Designing a nanobody against a colicin D immunity protein domain

How does a binder grip a helical surface where greasy side chains lie among charges of both signs? It must cover the hydrophobic patches without stranding the charged groups, which give up water when buried. That is the problem posed here to a nanobody by a colicin D immunity protein domain-containing protein from Eubacteriales. All structures are computer models, so every effect on binding is a prediction rather than a measurement.

Target sequence: MDELKQLFKELFILLEQNGDSSYSSQMKILERVLKIIDGDGDDLEKFSQVACEYKKLFLPKSGLSEFYVWKDELAERKKINDTLETIKKRLWEIFG

Starting nanobody: EVQLVESGGGLVQAGGSLRLSCVASGIILDDGSTAWYRQPPGNERDWVATILLDFEAYADSVKGRFTVSRDNAKNTLYLQMNSLEPEDTATYYCWDLKAEIWGQGTLVTVSS

Co-folded model of the target and the binder:
Amino acid sequence: MDELKQLFKELFILLEQNGDSSYSSQMKILERVLKIIDGDGDDLEKFSQVACEYKKLFLPKSGLSEFYVWKDELAERKKINDTLETIKKRLWEIFG
Amino acid sequence: EVQLVESGGGLVQAGGSLRLSCVASGIILDDGSTAWYRQPPGNERDWVATILLDFEAYADSVKGRFTVSRDNAKNTLYLQMNSLEPEDTATYYCWDLKAEIWGQGTLVTVSS
């Protein structure tokens, strides 16, 4: 659970910093995920609930599946999107 | 009616401090995601800080200088701004994720 909490917190921050209002639905899903992880309950049940929410975040051709951060500065653009892809890859390894 | 009202902005010299308040009505802030954003003159609105549950997050440009906090009894979000720099000059906005609303903004001007 600690790794999952960190991954979803980083994703939340990345969207807060670099997303726009069109991602508010995904932000609400992330808030719900973090509340599930932080709440009371069995870790197996939490994992099942988070897996369900994860699938909503990364629906094909919608949500965060196509999220990309554009910046004029190449180094900044690469840093942000490499961080995003690292998070997405690790989440896919866990839930995929 | 759901409303967020910011206050506490003003003119301050570089190195100074200000405390901004965001009072919510019509919704309860509680443990949900509420954030501060700022819009420098002539620029886009940028994220500053967020409080959610028991965690806080900050933009790199304000880490160590700004502190976000929440007083649930007063249904109020705060932003304590220390070691202010001219680059911190902006209109500061409160944003609530659940209600998807912005406050009216409060202007902070930091003179050199």

Numbering is sequential along each chain, with no antibody scheme. The target offers hydrophobic F12, I13, M27 and L34, acidic E16, E31 and D38, basic K9, K28 and K35, and polar Q17 and S24. Each mutant is made from the best nanobody so far, called the reference, and compared with it.

How does a mutant with A to N at position 57, A to G at 99 and E to D at 100 compare? Its predicted affinity falls far short of the reference, and no reliable pose emerges. In the reference, binder A57 rests on target I13, while E100 in CDR3 hydrogen-bonds to target S24 and forms a salt bridge with K28. Binder A99 makes no lasting contact. A shorter acid or a polar group beside I13 could be responsible.

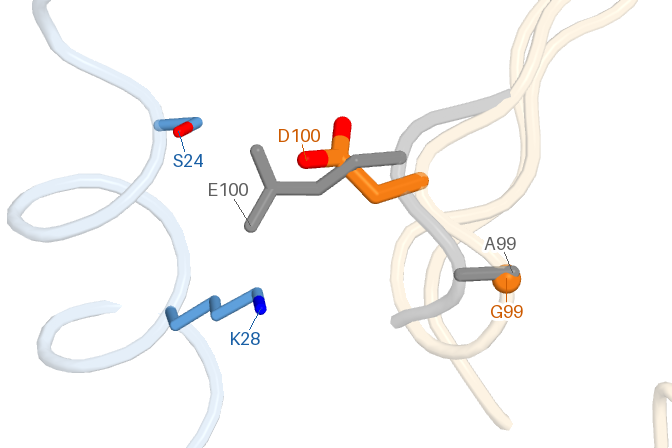
E to D at 100 and A to G at 99, overlaid on the reference pose near target S24 and K28, with old side chains gray, new ones orange and target residues blue. Only one of the repeated predictions is pictured each time, with dashes for its possible hydrogen bonds; some don't hold up in repeat predictions, and the text doesn't count them.

How does T to L at position 50 fare? It fares better in the prediction and becomes the reference. This CDR2 residue gives up a hydrogen bond to target E16, keeps packing against it, and now reaches F12. Binder S33 also settles against that ring. Covering the aromatic side chain seems worth more than the lost bond.

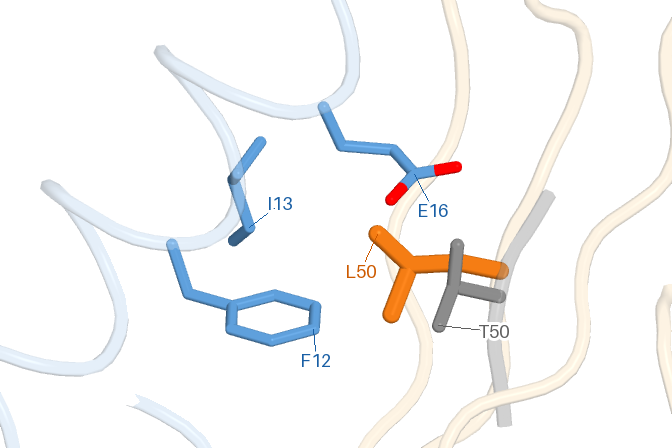
T to L at 50, with target F12, I13 and E16.

What is the outcome of G to D at position 32, L to N at 50 and E to I at 100? A large predicted reduction in binding, with no trustworthy pose. The mutant adds an acid where binder G32 grazes target E31 and K35, puts a polar amide beside F12, and removes the charge paired with K28. Any of these could contribute.

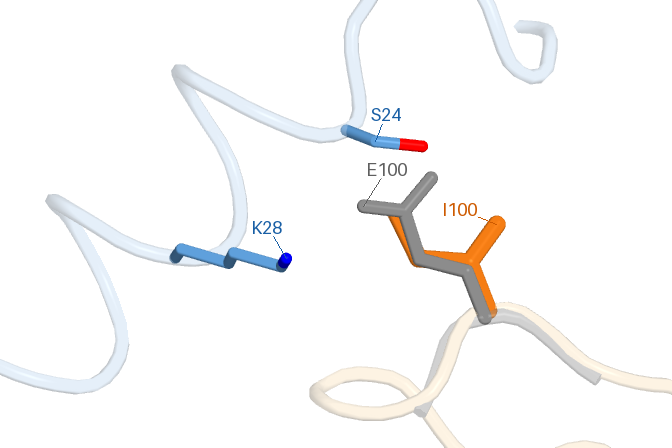
E to I at 100, overlaid on the reference pose near target S24 and K28.

Does A to H at position 35 damage the interface? Yes, predicted binding suffers. The CDR1 alanine only brushes target E16, whereas histidine packs against it and forms a hydrogen bond, and binder D31 gains a backbone bond to target K35. The added contacts do not explain the loss, though the ring may be too bulky here.

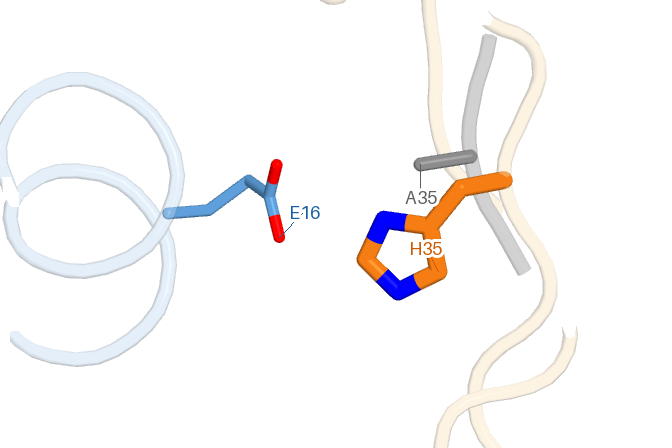
A to H at 35, with target E16.

Is a mutant with L to W at position 50, L to Y at 52 and D to W at 54 stronger or weaker? Much weaker, by prediction, and it cannot be placed reliably. Both leucines lie against target F12 in the reference, and binder D54 sits near target D38. So many large rings may overcrowd CDR2.

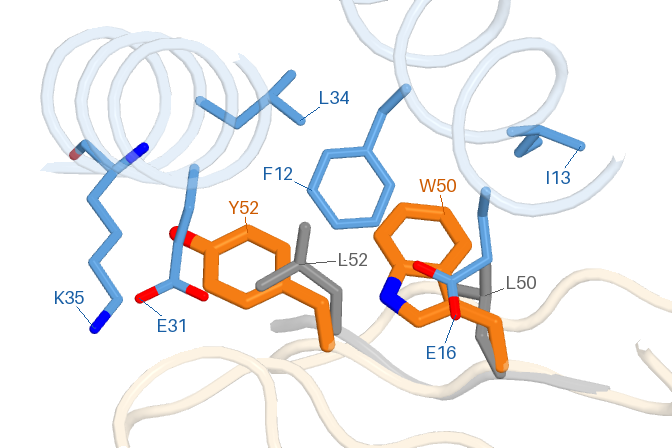
L to Y at 52 and L to W at 50, overlaid on the reference pose near target F12, I13, E16 and E31.

How does D to S at position 54 compare in affinity? It is predicted to fall far short, with no dependable pose. Removing an acid close to target D38 ought to relieve repulsion, so the contacts do not account for this. The aspartate might instead support the shape of CDR2.

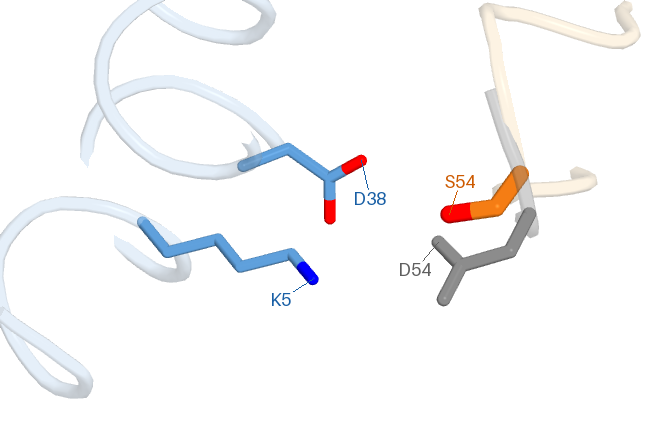
D to S at 54, overlaid on the reference pose near target K5 and D38.

How do G to W at position 32, D to W at 54 and E to S at 100 fare together? Far worse in the model, which finds no convincing placement. Tryptophan may not fit beside target E31 and K35, and serine cannot form the salt bridge to K28. The mutant also lacks binder D54, whose replacement is costly even alone.

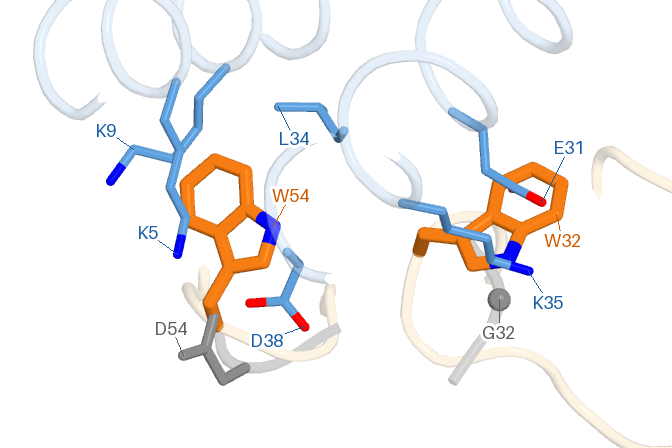
G to W at 32 and D to W at 54, overlaid on the reference pose near target E31, K35 and D38.

What is the outcome of F to W at position 55? No meaningful shift in predicted binding, so the reference stays. Either CDR2 ring lies against target K9, I13 and L34, and binder W47 picks up contact with I13. This spot appears to accept a larger aromatic without rewarding it.

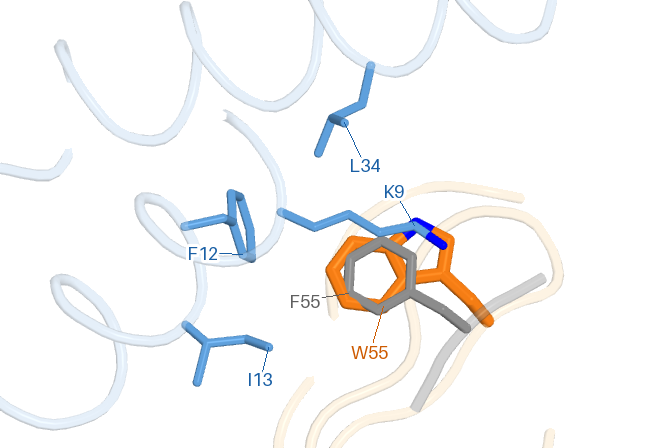
F to W at 55, with target K9, F12, I13 and L34.

Do G to D at position 32, S to A at 33 and L to F at 52 damage the interface? Yes, binding likely suffers badly, and the modelled pose becomes unreliable. In the reference, binder S33 and L52 both touch target F12, with S33 making a backbone hydrogen bond to E31 and L52 packing on it. Extra bulk or a new acid beside E31 may disturb this cluster.

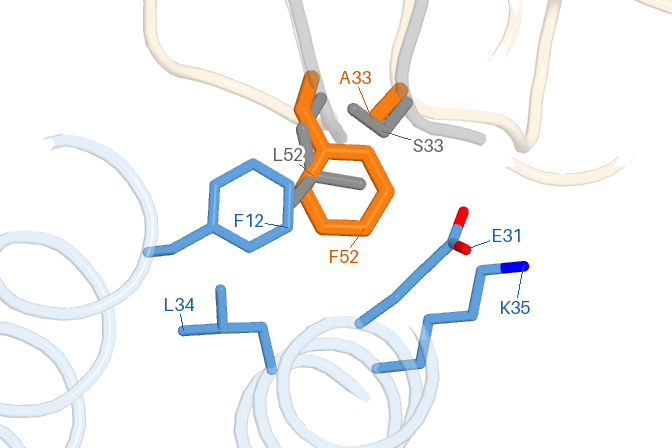
L to F at 52 and S to A at 33, with target F12, E31, L34 and K35.

Is the mutant with E to R at position 100 stronger or weaker? Far weaker in the prediction, with no credible pose. The glutamate packs against target K28 and pairs with its charge, whereas arginine would bring positive to positive. This lone edit suggests that the charge matters.

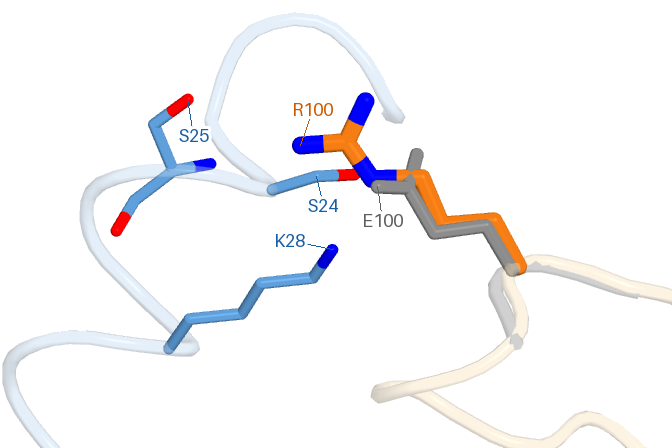
E to R at 100, overlaid on the reference pose near target S24, S25 and K28.

How does a mutant with A to S at position 35, F to W at 55 and K to N at 98 compare? It is predicted to outperform the reference and takes its place, carrying all three edits forward. Binder S35 hydrogen-bonds to target E16 with much less bulk than histidine. Binder K98 only skims the like-charged target K28, but N98 makes a backbone hydrogen bond to K28 and also bonds to E31. Binder W55 keeps the old ring's partners, while framework Y37 and W47 gain packing on target E16 and I13, respectively. Since W55 alone changes little, the benefit probably comes from position 35, 98 or both.

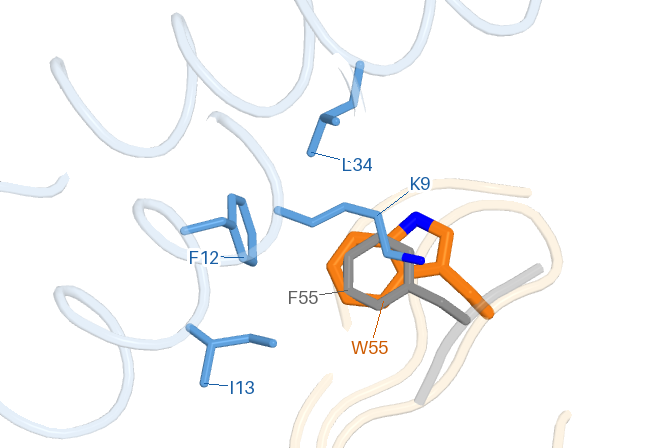
F to W at 55, with target K9, F12, I13 and L34.

How do I to T at position 28, L to T at 50 and E to D at 100 fare? Worse, according to the model. Binder position 28 has no stable contact either way. Binder T50 regains its bond to target E16 but leaves F12, as does S33, and binder Y37 loses a hydrogen bond and packing at E16. Binder D100 loses the salt bridge to target K28 and merely grazes S24. Gains elsewhere, including binder W47 bonding to target E16, apparently do not compensate.

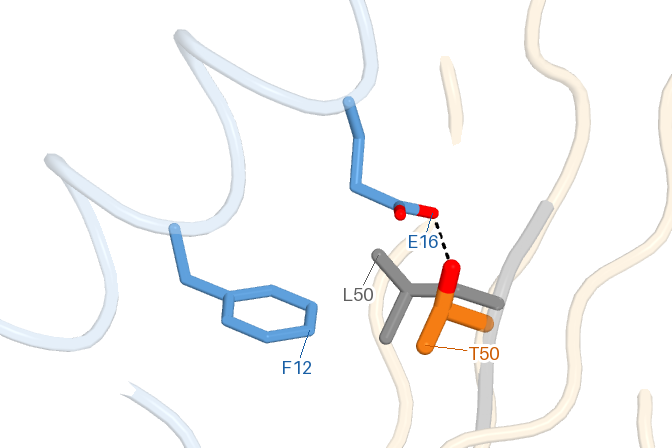
L to T at 50, with target F12 and E16.

What is the outcome of G to R at position 32, L to I at 52 and L to F at 97? A steep predicted reduction, leaving the pose uncertain. Binder L97 in CDR3 nestles among target F12, S24, M27 and K28, where a ring may not fit. Arginine near target K35, or altered branching against F12 and E31, could also be responsible.

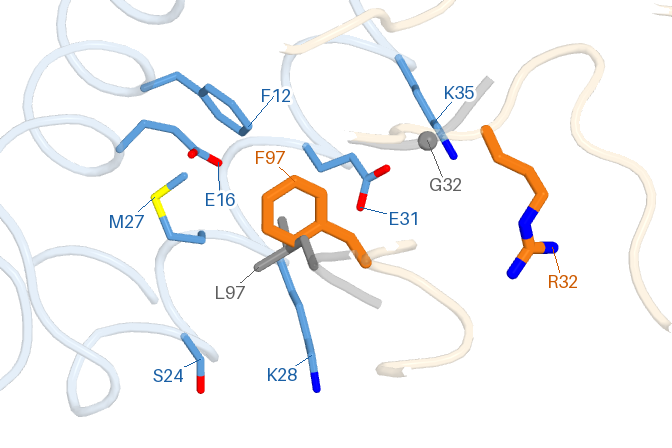
L to F at 97 and G to R at 32, with target F12, M27, K28, E31 and K35.

Do S to A at position 35, L to P at 53 and L to V at 97 damage the interface? Yes, predicted binding suffers greatly, and no secure pose remains. Alanine cannot keep the hydrogen bond to target E16, and valine has less reach toward F12 and M27. Proline replaces a leucine lying on target L34, K35 and D38 and may distort CDR2. Their effects cannot be separated.

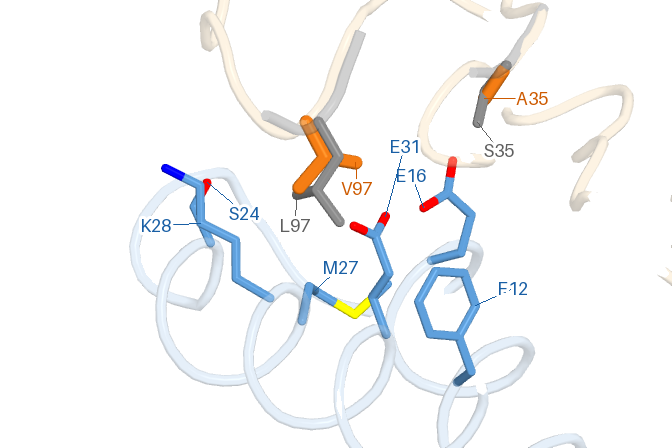
L to V at 97 and S to A at 35, overlaid on the reference pose near target F12, E16 and M27.

Is the mutant with W to F at position 95 stronger or weaker? Neither: it is predicted to be about on par, and the reference stays. The CDR3 tryptophan only brushes target E16 and S24, and phenylalanine makes no persistent contact. Packing is traded elsewhere, with binder L52 replacing L53 against target L34. The position seems peripheral.

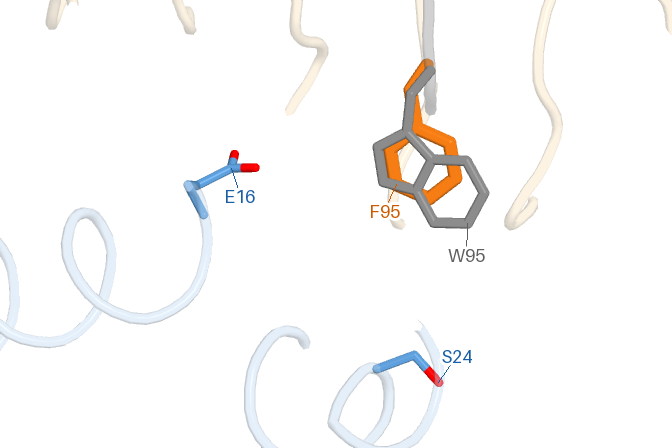
W to F at 95, with target E16 and S24.

How does a mutant with L to T at position 50, N to S at 98 and E to D at 100 compare? It falls short of the reference in predicted affinity. Binder T50 again swaps packing on target F12 for a bond to E16. Binder S98 still bonds to target E31 but loses the backbone bond to K28, and D100 bonds to S24 without bridging to K28. The weakened hold on F12 and K28 plausibly explains the decline.

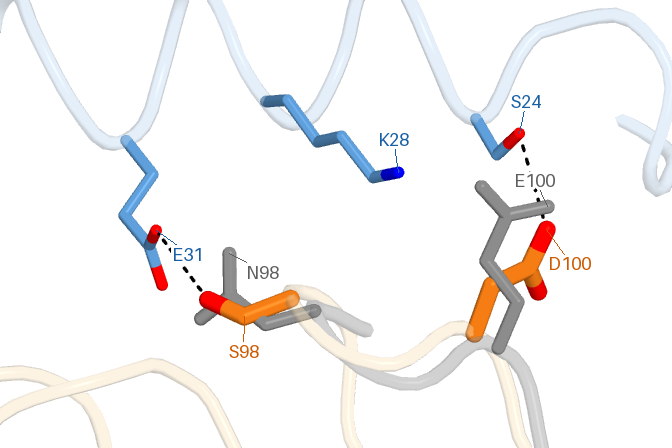
E to D at 100 and N to S at 98, with target S24, K28 and E31.

The best design overall carries A to S at 35, T to L at 50, F to W at 55 and K to N at 98. It is predicted to bind far better than the start, with moderate confidence in the modelled interface.

Final nanobody: EVQLVESGGGLVQAGGSLRLSCVASGIILDDGSTSWYRQPPGNERDWVALILLDWEAYADSVKGRFTVSRDNAKNTLYLQMNSLEPEDTATYYCWDLNAEIWGQGTLVTVSS

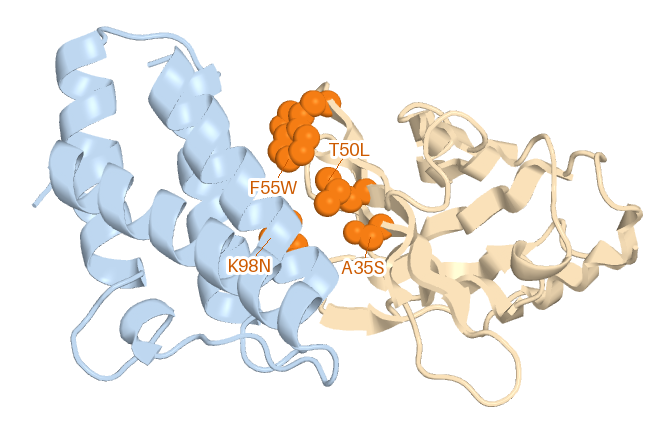
The final complex, with the target pale blue, the binder pale orange and side chains that differ from the start as orange spheres.

What does this target want from a binder? The predictions favor leucines around target F12, at binder positions 50, 52 and 97, with the most direct evidence at 50. Binder L53 covers target L34, and either F or W at 55 covers K9, I13 and L34, with framework W47 also on I13. Around this core, they favor compact polar partners: binder S35 alongside Y37 for target E16, and N98 with the S33 backbone for E31, although the merits of S35 and N98 are not separated. Binder D31 pairs with target K35, and target K28 appears to want the charge and reach of glutamate at 100.

The predictions argue against histidine at binder position 35, arginine at 100, and replacing D54 merely because it lies near another acid. Replacing G32 or changing the leucines at 52, 53 and 97 also looks risky, though that evidence comes only from combined edits.